Edits to a nanobody modelled against a Bacillaceae DUF6171 family protein

A lone histidine, set in a loop beside helices rich in alanine, valine and leucine, was the only aromatic residue at the site studied on this DUF6171 family protein from Bacillaceae. Binding was never measured, and every structure and outcome described here was computed.

Target sequence: MTCRTCQQKKSFTVEEAAALVADQLALEPVLAEEETVSARLAICSACPSLTADHTCAHCGCFVVFRASLPDKRCPYPDGDRWQRL

Starting nanobody (VHH) sequence: QVQLQESGGGLVQAGGSLRLSCAASGRTFLLYYSGWFRQAPGKEREFVATIETSGGSTYYTDSVKGRFTISRDNAKNTVYLQMNSLKPDDTAVYYCAASIFPGYRMDSEKDVAYWGQGTQVTVSS

The predicted pose of the binder on its target:
Amino acid sequence: MTCRTCQQKKSFTVEEAAALVADQLALEPVLAEEETVSARLAICSACPSLTADHTCAHCGCFVVFRASLPDKRCPYPDGDRWQRL
Amino acid sequence: QVQLQESGGGLVQAGGSLRLSCAASGRTFLLYYSGWFRQAPGKEREFVATIETSGGSTYYTDSVKGRFTISRDNAKNTVYLQMNSLKPDDTAVYYCAASIFPGYRMDSEKDVAYWGQGTQVTVSS
């Protein structure tokens, strides 16, 4: 299953979105280290592609979820914005 | 999931001080904002203070600036609200609040992902 659950067209409250992220992360065997997740999210907080729904416009995933996955890269078209970490 | 537990509420005379604590447990590394809201009887719950977990930036509602200080002990996953120069108008149930989302400063109730149970603060005149 890819990030297809990110295609749901519903407006989520912050509480609902947090529950979805928690459920998705519970299925992951390995999460990125706390320092890595924090650094990635600081970059996303300043990114023009962060949507009002807390997702990245380029992949449709909640940024908190994707940033927590050690194997994922930032999907920005002009280059991985997390690479400066 | 994240659980939030407040402590430190009580009765205090006007002009006094009180320190609230909020201990977080569970997946606390996801918390991007932590903070405090309060609700006086018959009023809407209102923003008091928030702190960004990673950068330490703090934000306060105008009525508490200079009197209240929010801080965080990352080793204990605990957020504090130091309340000085307390006024009867500060009487309320104080709620610990947290969010995992970086896009919005947590200064509105709609931005809160997790709430604590609340602790009563009563300031007598």

Residues were numbered sequentially along each chain, without an antibody scheme. Initially, binder CDR1 residues R27, F29, L30 and Y32 lay against the target from L25 to L41. In CDR3, I100, F101, P102 and Y104 covered a largely nonpolar surface around the target's H54 and V64. Each mutant was built from, and compared with, the parent sequence, meaning the best design up to that point.

Binding after S99->L was predicted to be about the same. Serine and leucine at this CDR3 position both only grazed target V14, so the added hydrocarbon apparently found little to cover. Neighbouring binder residues gained some contacts and lost others, and the edit was not kept.

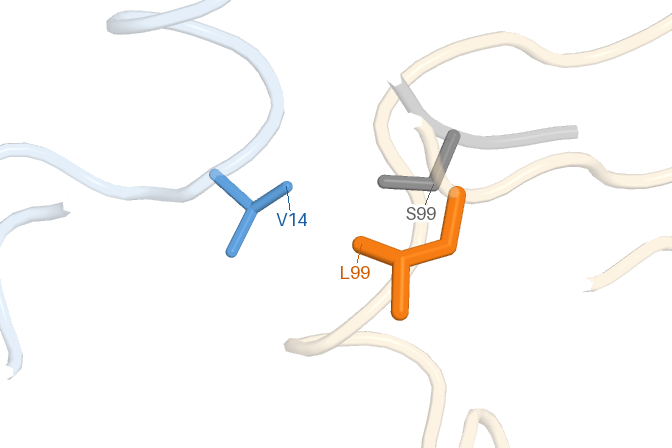
S99->L near target V14, with the old side chain in gray, the new one in orange and target residues in blue. The close-ups each come from a single predicted structure, whose polar contacts are dashed; some don't hold up in repeat predictions, and the text doesn't count them.

Introduced into the binder, P102->M + K110->I gave a computed affinity that was compromised. In CDR3, P102 had rested against target S45 and V63, while K110 only brushed V14. The mutant could not be placed reliably. Losing proline's rigid ring may have loosened the loop, but neither edit was tested alone.

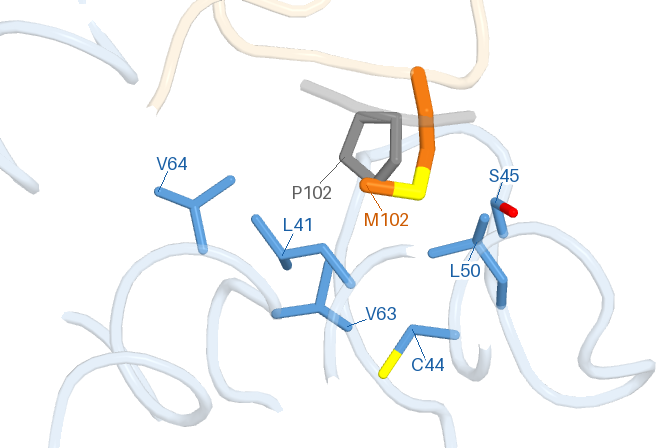
P102->M with target L41, S45, L50 and V63.

Judged against the parent sequence, the F29->Y mutant's modelled hold on the target was neither firmer nor looser. The CDR1 ring exchanged target L31 for V37 and stayed beside E34, with no hydrogen bond from its new hydroxyl. Binder L30 shifted from target L25 to V64, and binder Y32 left L41. The parent was retained.

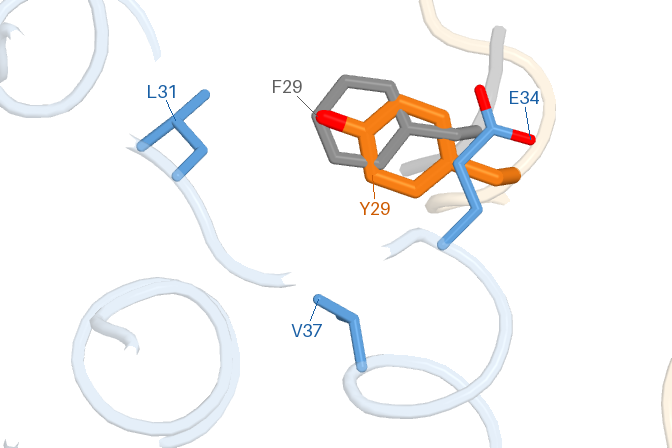
F29->Y with target L31, E34 and V37.

Given Y32->W, the mutant was expected roughly to equal the parent sequence in binding the target. The larger CDR1 ring kept target L41 and reached A42, while binder I100 lost V64. Extra aromatic surface seemed to offer no net benefit, and the edit was set aside.

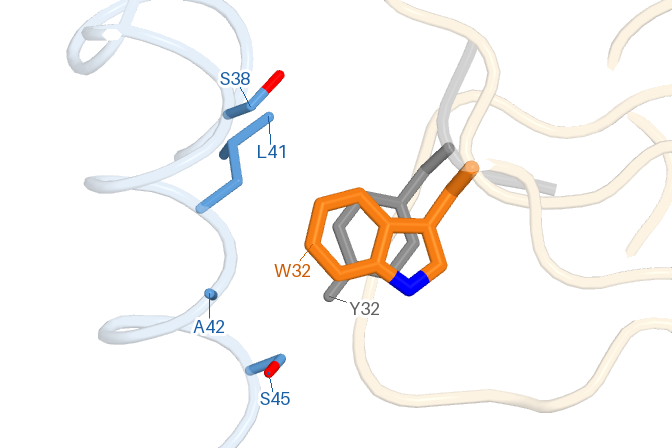
Y32->W with target S38, L41, A42 and S45.

Binding after Y32->Q was predicted to be stronger. Glutamine still touched target L41, and the gains appeared in CDR3: the binder's G103 backbone hydrogen-bonded to target S45, while binder Y104 met L50 and bonded to the T51 backbone. Binder L30 lost target L25, and I100 lost V21 and V64. A slimmer, flexible side chain may have let CDR3 settle differently than either ring had allowed. This mutant became the parent sequence.

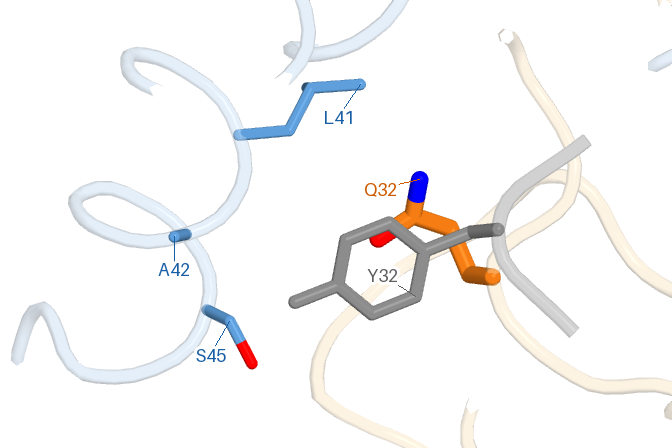
Y32->Q with target L41, A42 and S45.

Introduced together, L30->W + I100->Y severely compromised the predicted affinity. Binder L30 had lain against target V64 and I100 against A18, but with both enlarged no dependable arrangement of the complex emerged. Crowding was plausible, although the pair did not reveal which ring was responsible.

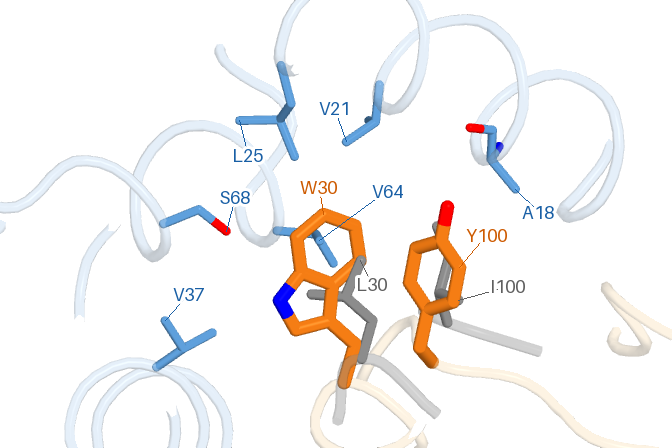
L30->W + I100->Y with target A18, V21, L25 and V64.

Relative to the parent sequence, the F101->E mutant's modelled hold was far looser. The phenylalanine in CDR3 had nestled among target V14, A17, A18, H54 and V64, whereas the mutant had no credible binding mode. Glutamate removed the ring and brought a charge to a mostly nonpolar hollow, where shedding its water would probably be costly.

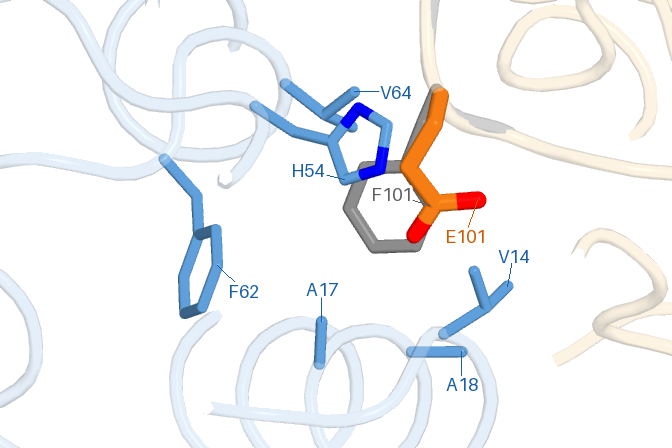
F101->E with target V14, A17, A18, H54 and V64.

Given F29->S, the mutant was expected to surpass the parent sequence in binding. Phenylalanine had by then been touching target E34 and V37, and serine kept only E34. The contacts did not explain the gain, though a hydroxyl might suit the acidic neighbour better than a bare ring. The edit was carried forward.

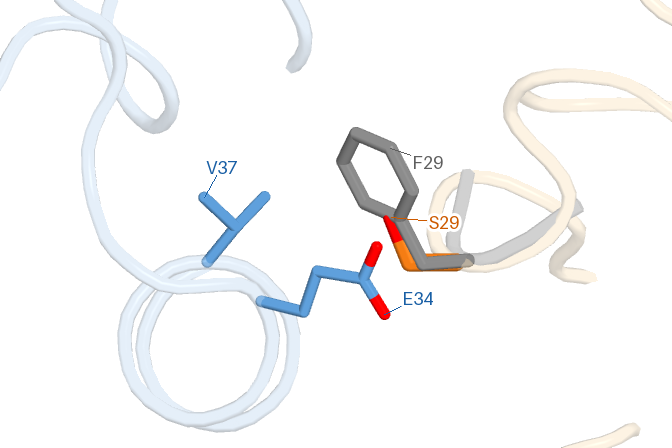
F29->S with target E34 and V37.

Binding after S29->Y + L31->I was predicted to be much stronger. Tyrosine kept target E34 and recovered V37, and its backbone formed a hydrogen bond to target S38. Neither leucine nor isoleucine at binder position 31 made lasting contact, so any effect there was probably indirect, through the shape of CDR1. Tyrosine at 29 had earlier been neutral, suggesting a dependence on Q32, I31 or both. The two edits entered the parent sequence together, with their shares unresolved.

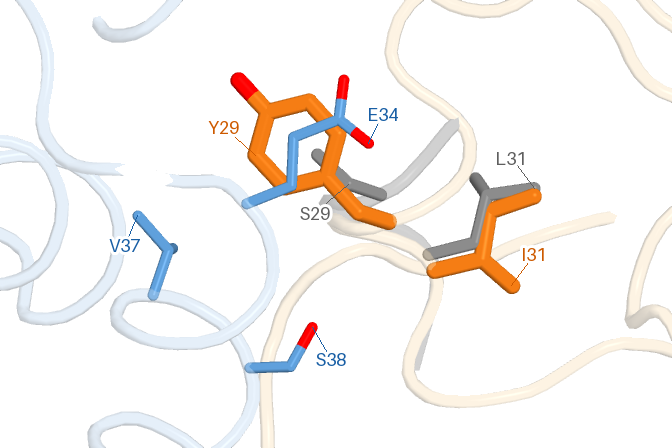
S29->Y + L31->I with target E34, V37 and S38.

With S54->T + Y114->R introduced, the computed affinity was essentially conserved. In the binder's CDR2, threonine skimmed target A42 just as serine had. In CDR3, arginine gave up the tyrosine's contact with target A18. Both positions appeared peripheral, unless their effects cancelled, and neither edit was kept.

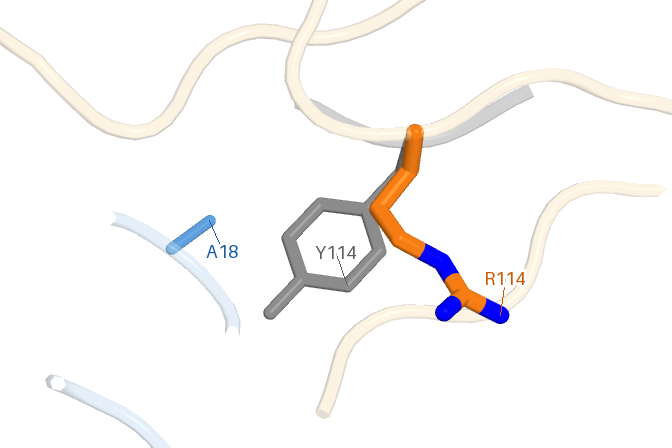
Y114->R with target A18.

Compared with the parent sequence, the F101->V mutant had a far looser predicted hold. Valine still reached target V14 and H54 but missed A17, A18 and V64. The binder also lost the bond from G103 to target S45 and the contact of Y114 with A18. Nonpolar character alone was evidently insufficient, presumably because valine left the hollow underfilled.

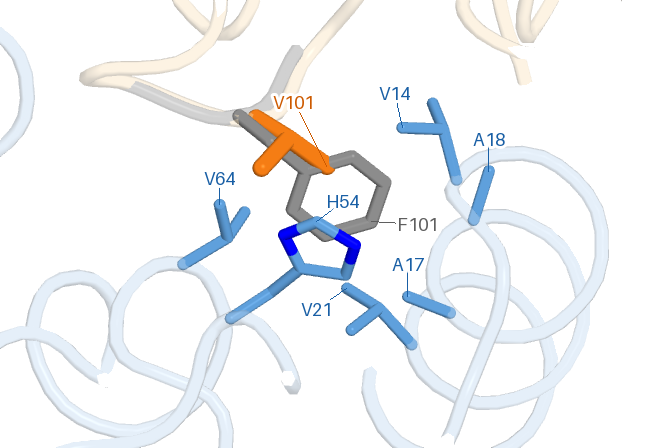
F101->V with target V14, A17, A18, H54 and V64.

Given Y29->F + Q32->L, the mutant was expected to fall far short of the parent sequence in binding. Binder Y29 had engaged target E34, V37 and S38, and Q32 had touched L41; the mutant's position on the target was uncertain. Both edits removed polar groups from CDR1, but their individual costs could not be read from this pair.

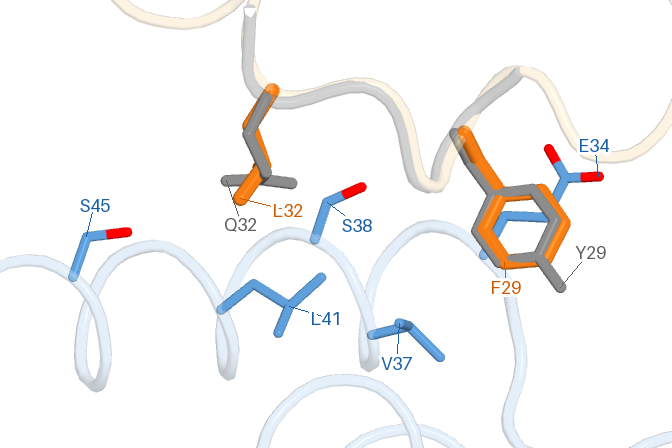
Y29->F + Q32->L with target E34, V37, S38 and L41.

Binding after L30->W alone was predicted to be much weaker. Tryptophan kept target V64 and added A22 and L25, yet binder R27 lost L25 and the G103 bond to target S45 disappeared. The bulky ring seemed to gain its contacts by displacing other parts of the binder. It could have accounted for the earlier result with I100->Y, leaving that edit's own effect unknown.

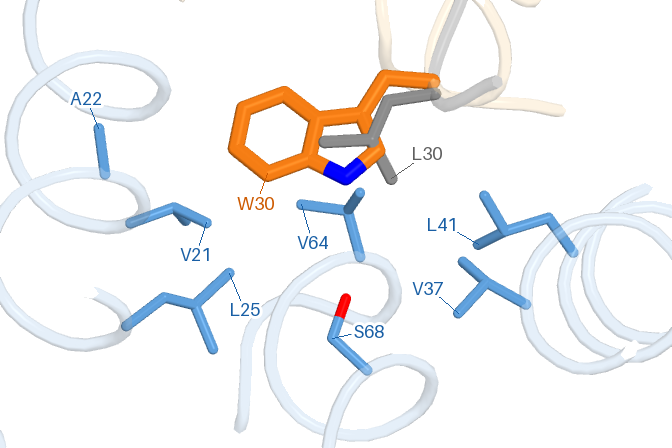
L30->W with target A22, L25 and V64.

Introduced into CDR3, F101->W gave a modelled affinity that was compromised, though less than with valine or glutamate. Tryptophan touched the same target residues as phenylalanine. However, binder P102 replaced Q32 against target L41, and G103 lost its bond to S45. The hollow apparently accepted a larger ring only with some shifting of the loops.

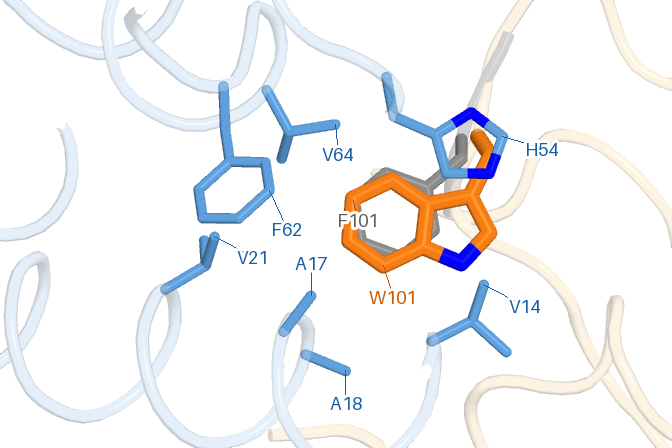
F101->W with target V14, A17, A18, H54 and V64.

Judged against the parent sequence, the V112->K mutant's computed hold was far looser. Both side chains made only glancing contact with target V14 and E15, so lysine gained no salt bridge to the glutamate. Farther off, binder G103 and Y104 lost their bonds to target S45 and T51, and P102 replaced Y104 against L50. Valine may therefore have supported the shape of CDR3.

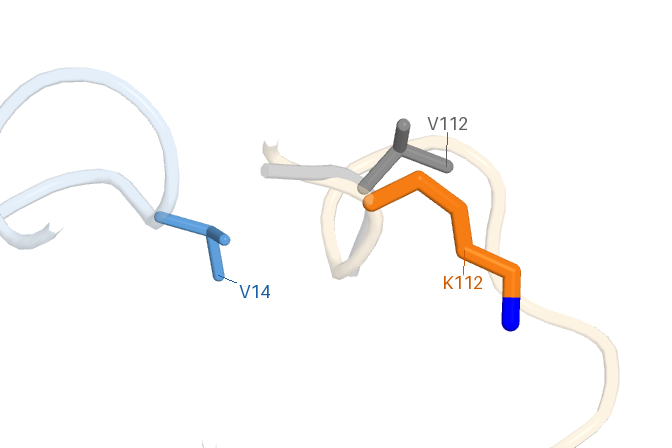
V112->K near target V14.

Given Y29->F alone, the mutant was expected to fall short of the parent sequence in binding. The ring still met target E34 and V37, but the hydrogen bond to S38 was gone. Since that bond came from the binder's backbone, the hydroxyl presumably helped indirectly, perhaps by positioning the loop. The loss was milder than with Q32->L included, suggesting that leucine had added a cost of its own.

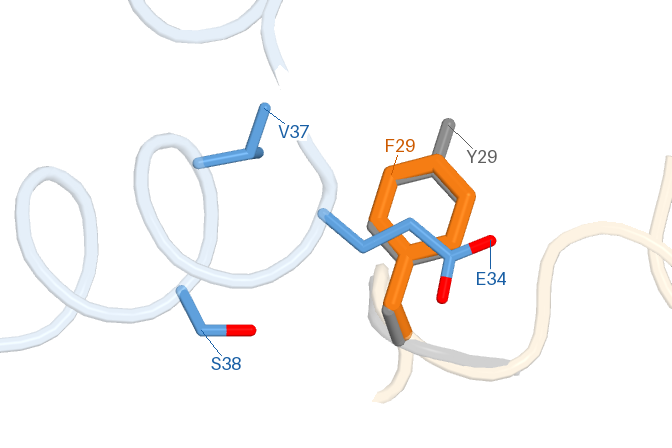
Y29->F with target E34, V37 and S38.

Binding after Y104->F was predicted to be about the same. The CDR3 ring stayed against target L50, T51, A52 and H54, while the hydrogen bonds to the T51 and A52 backbone vanished. Those bonds may have done little more than replace bonds to water, leaving the ring as the useful part. Tyrosine was retained.

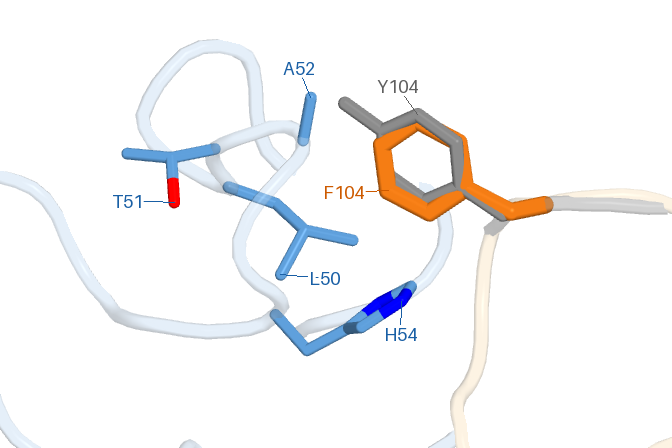
Y104->F with target L50, T51, A52 and H54.

Introduced into CDR1, L30->K severely compromised the predicted affinity. Leucine had sat against target V64, and with lysine no trustworthy complex was obtained. A charged tip was probably ill suited to this nonpolar patch, which had also disfavored the bulk of tryptophan.

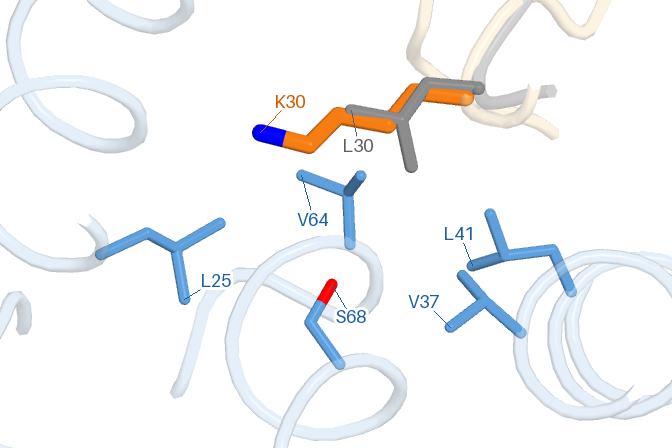
L30->K with target L25, V37, L41 and V64.

The best design overall carried F29->Y + L31->I + Y32->Q, with position 29 having passed through serine. Its interface was modelled with confidence, and it was predicted to bind far better than the starting nanobody.

Final sequence: QVQLQESGGGLVQAGGSLRLSCAASGRTYLIQYSGWFRQAPGKEREFVATIETSGGSTYYTDSVKGRFTISRDNAKNTVYLQMNSLKPDDTAVYYCAASIFPGYRMDSEKDVAYWGQGTQVTVSS

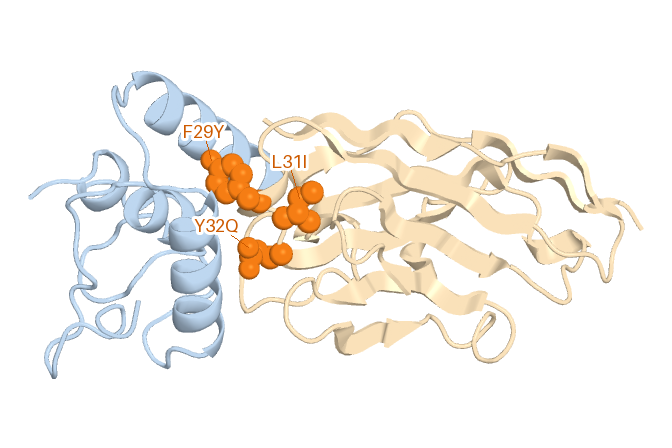
The whole final complex, with the target in pale blue, the binder in pale orange and side chains differing from the start as orange spheres.

The predictions favored a binder that covered this target's nonpolar patches with closely sized side chains. In CDR3, that meant phenylalanine at 101 in the hollow bounded by target V14, A17, A18, H54 and V64, and a ring at 104 against the target loop from L50 to H54, with its hydroxyl optional. Binder P102 and V112 appeared worth preserving, the proline on less direct evidence. The G103 backbone bond to target S45 was lost in several mutants predicted to bind more weakly.

In CDR1, the predictions favored leucine at 30 against target V64, glutamine over an aromatic residue at 32 beside L41, and, in the presence of I31 and Q32, tyrosine at 29 along E34, V37 and S38. They disfavored the charged residues tried at 30, 101 and 112, tryptophan at 30 or 101, and valine at 101. Added contacts were no advantage when they came with the loss of others across the interface.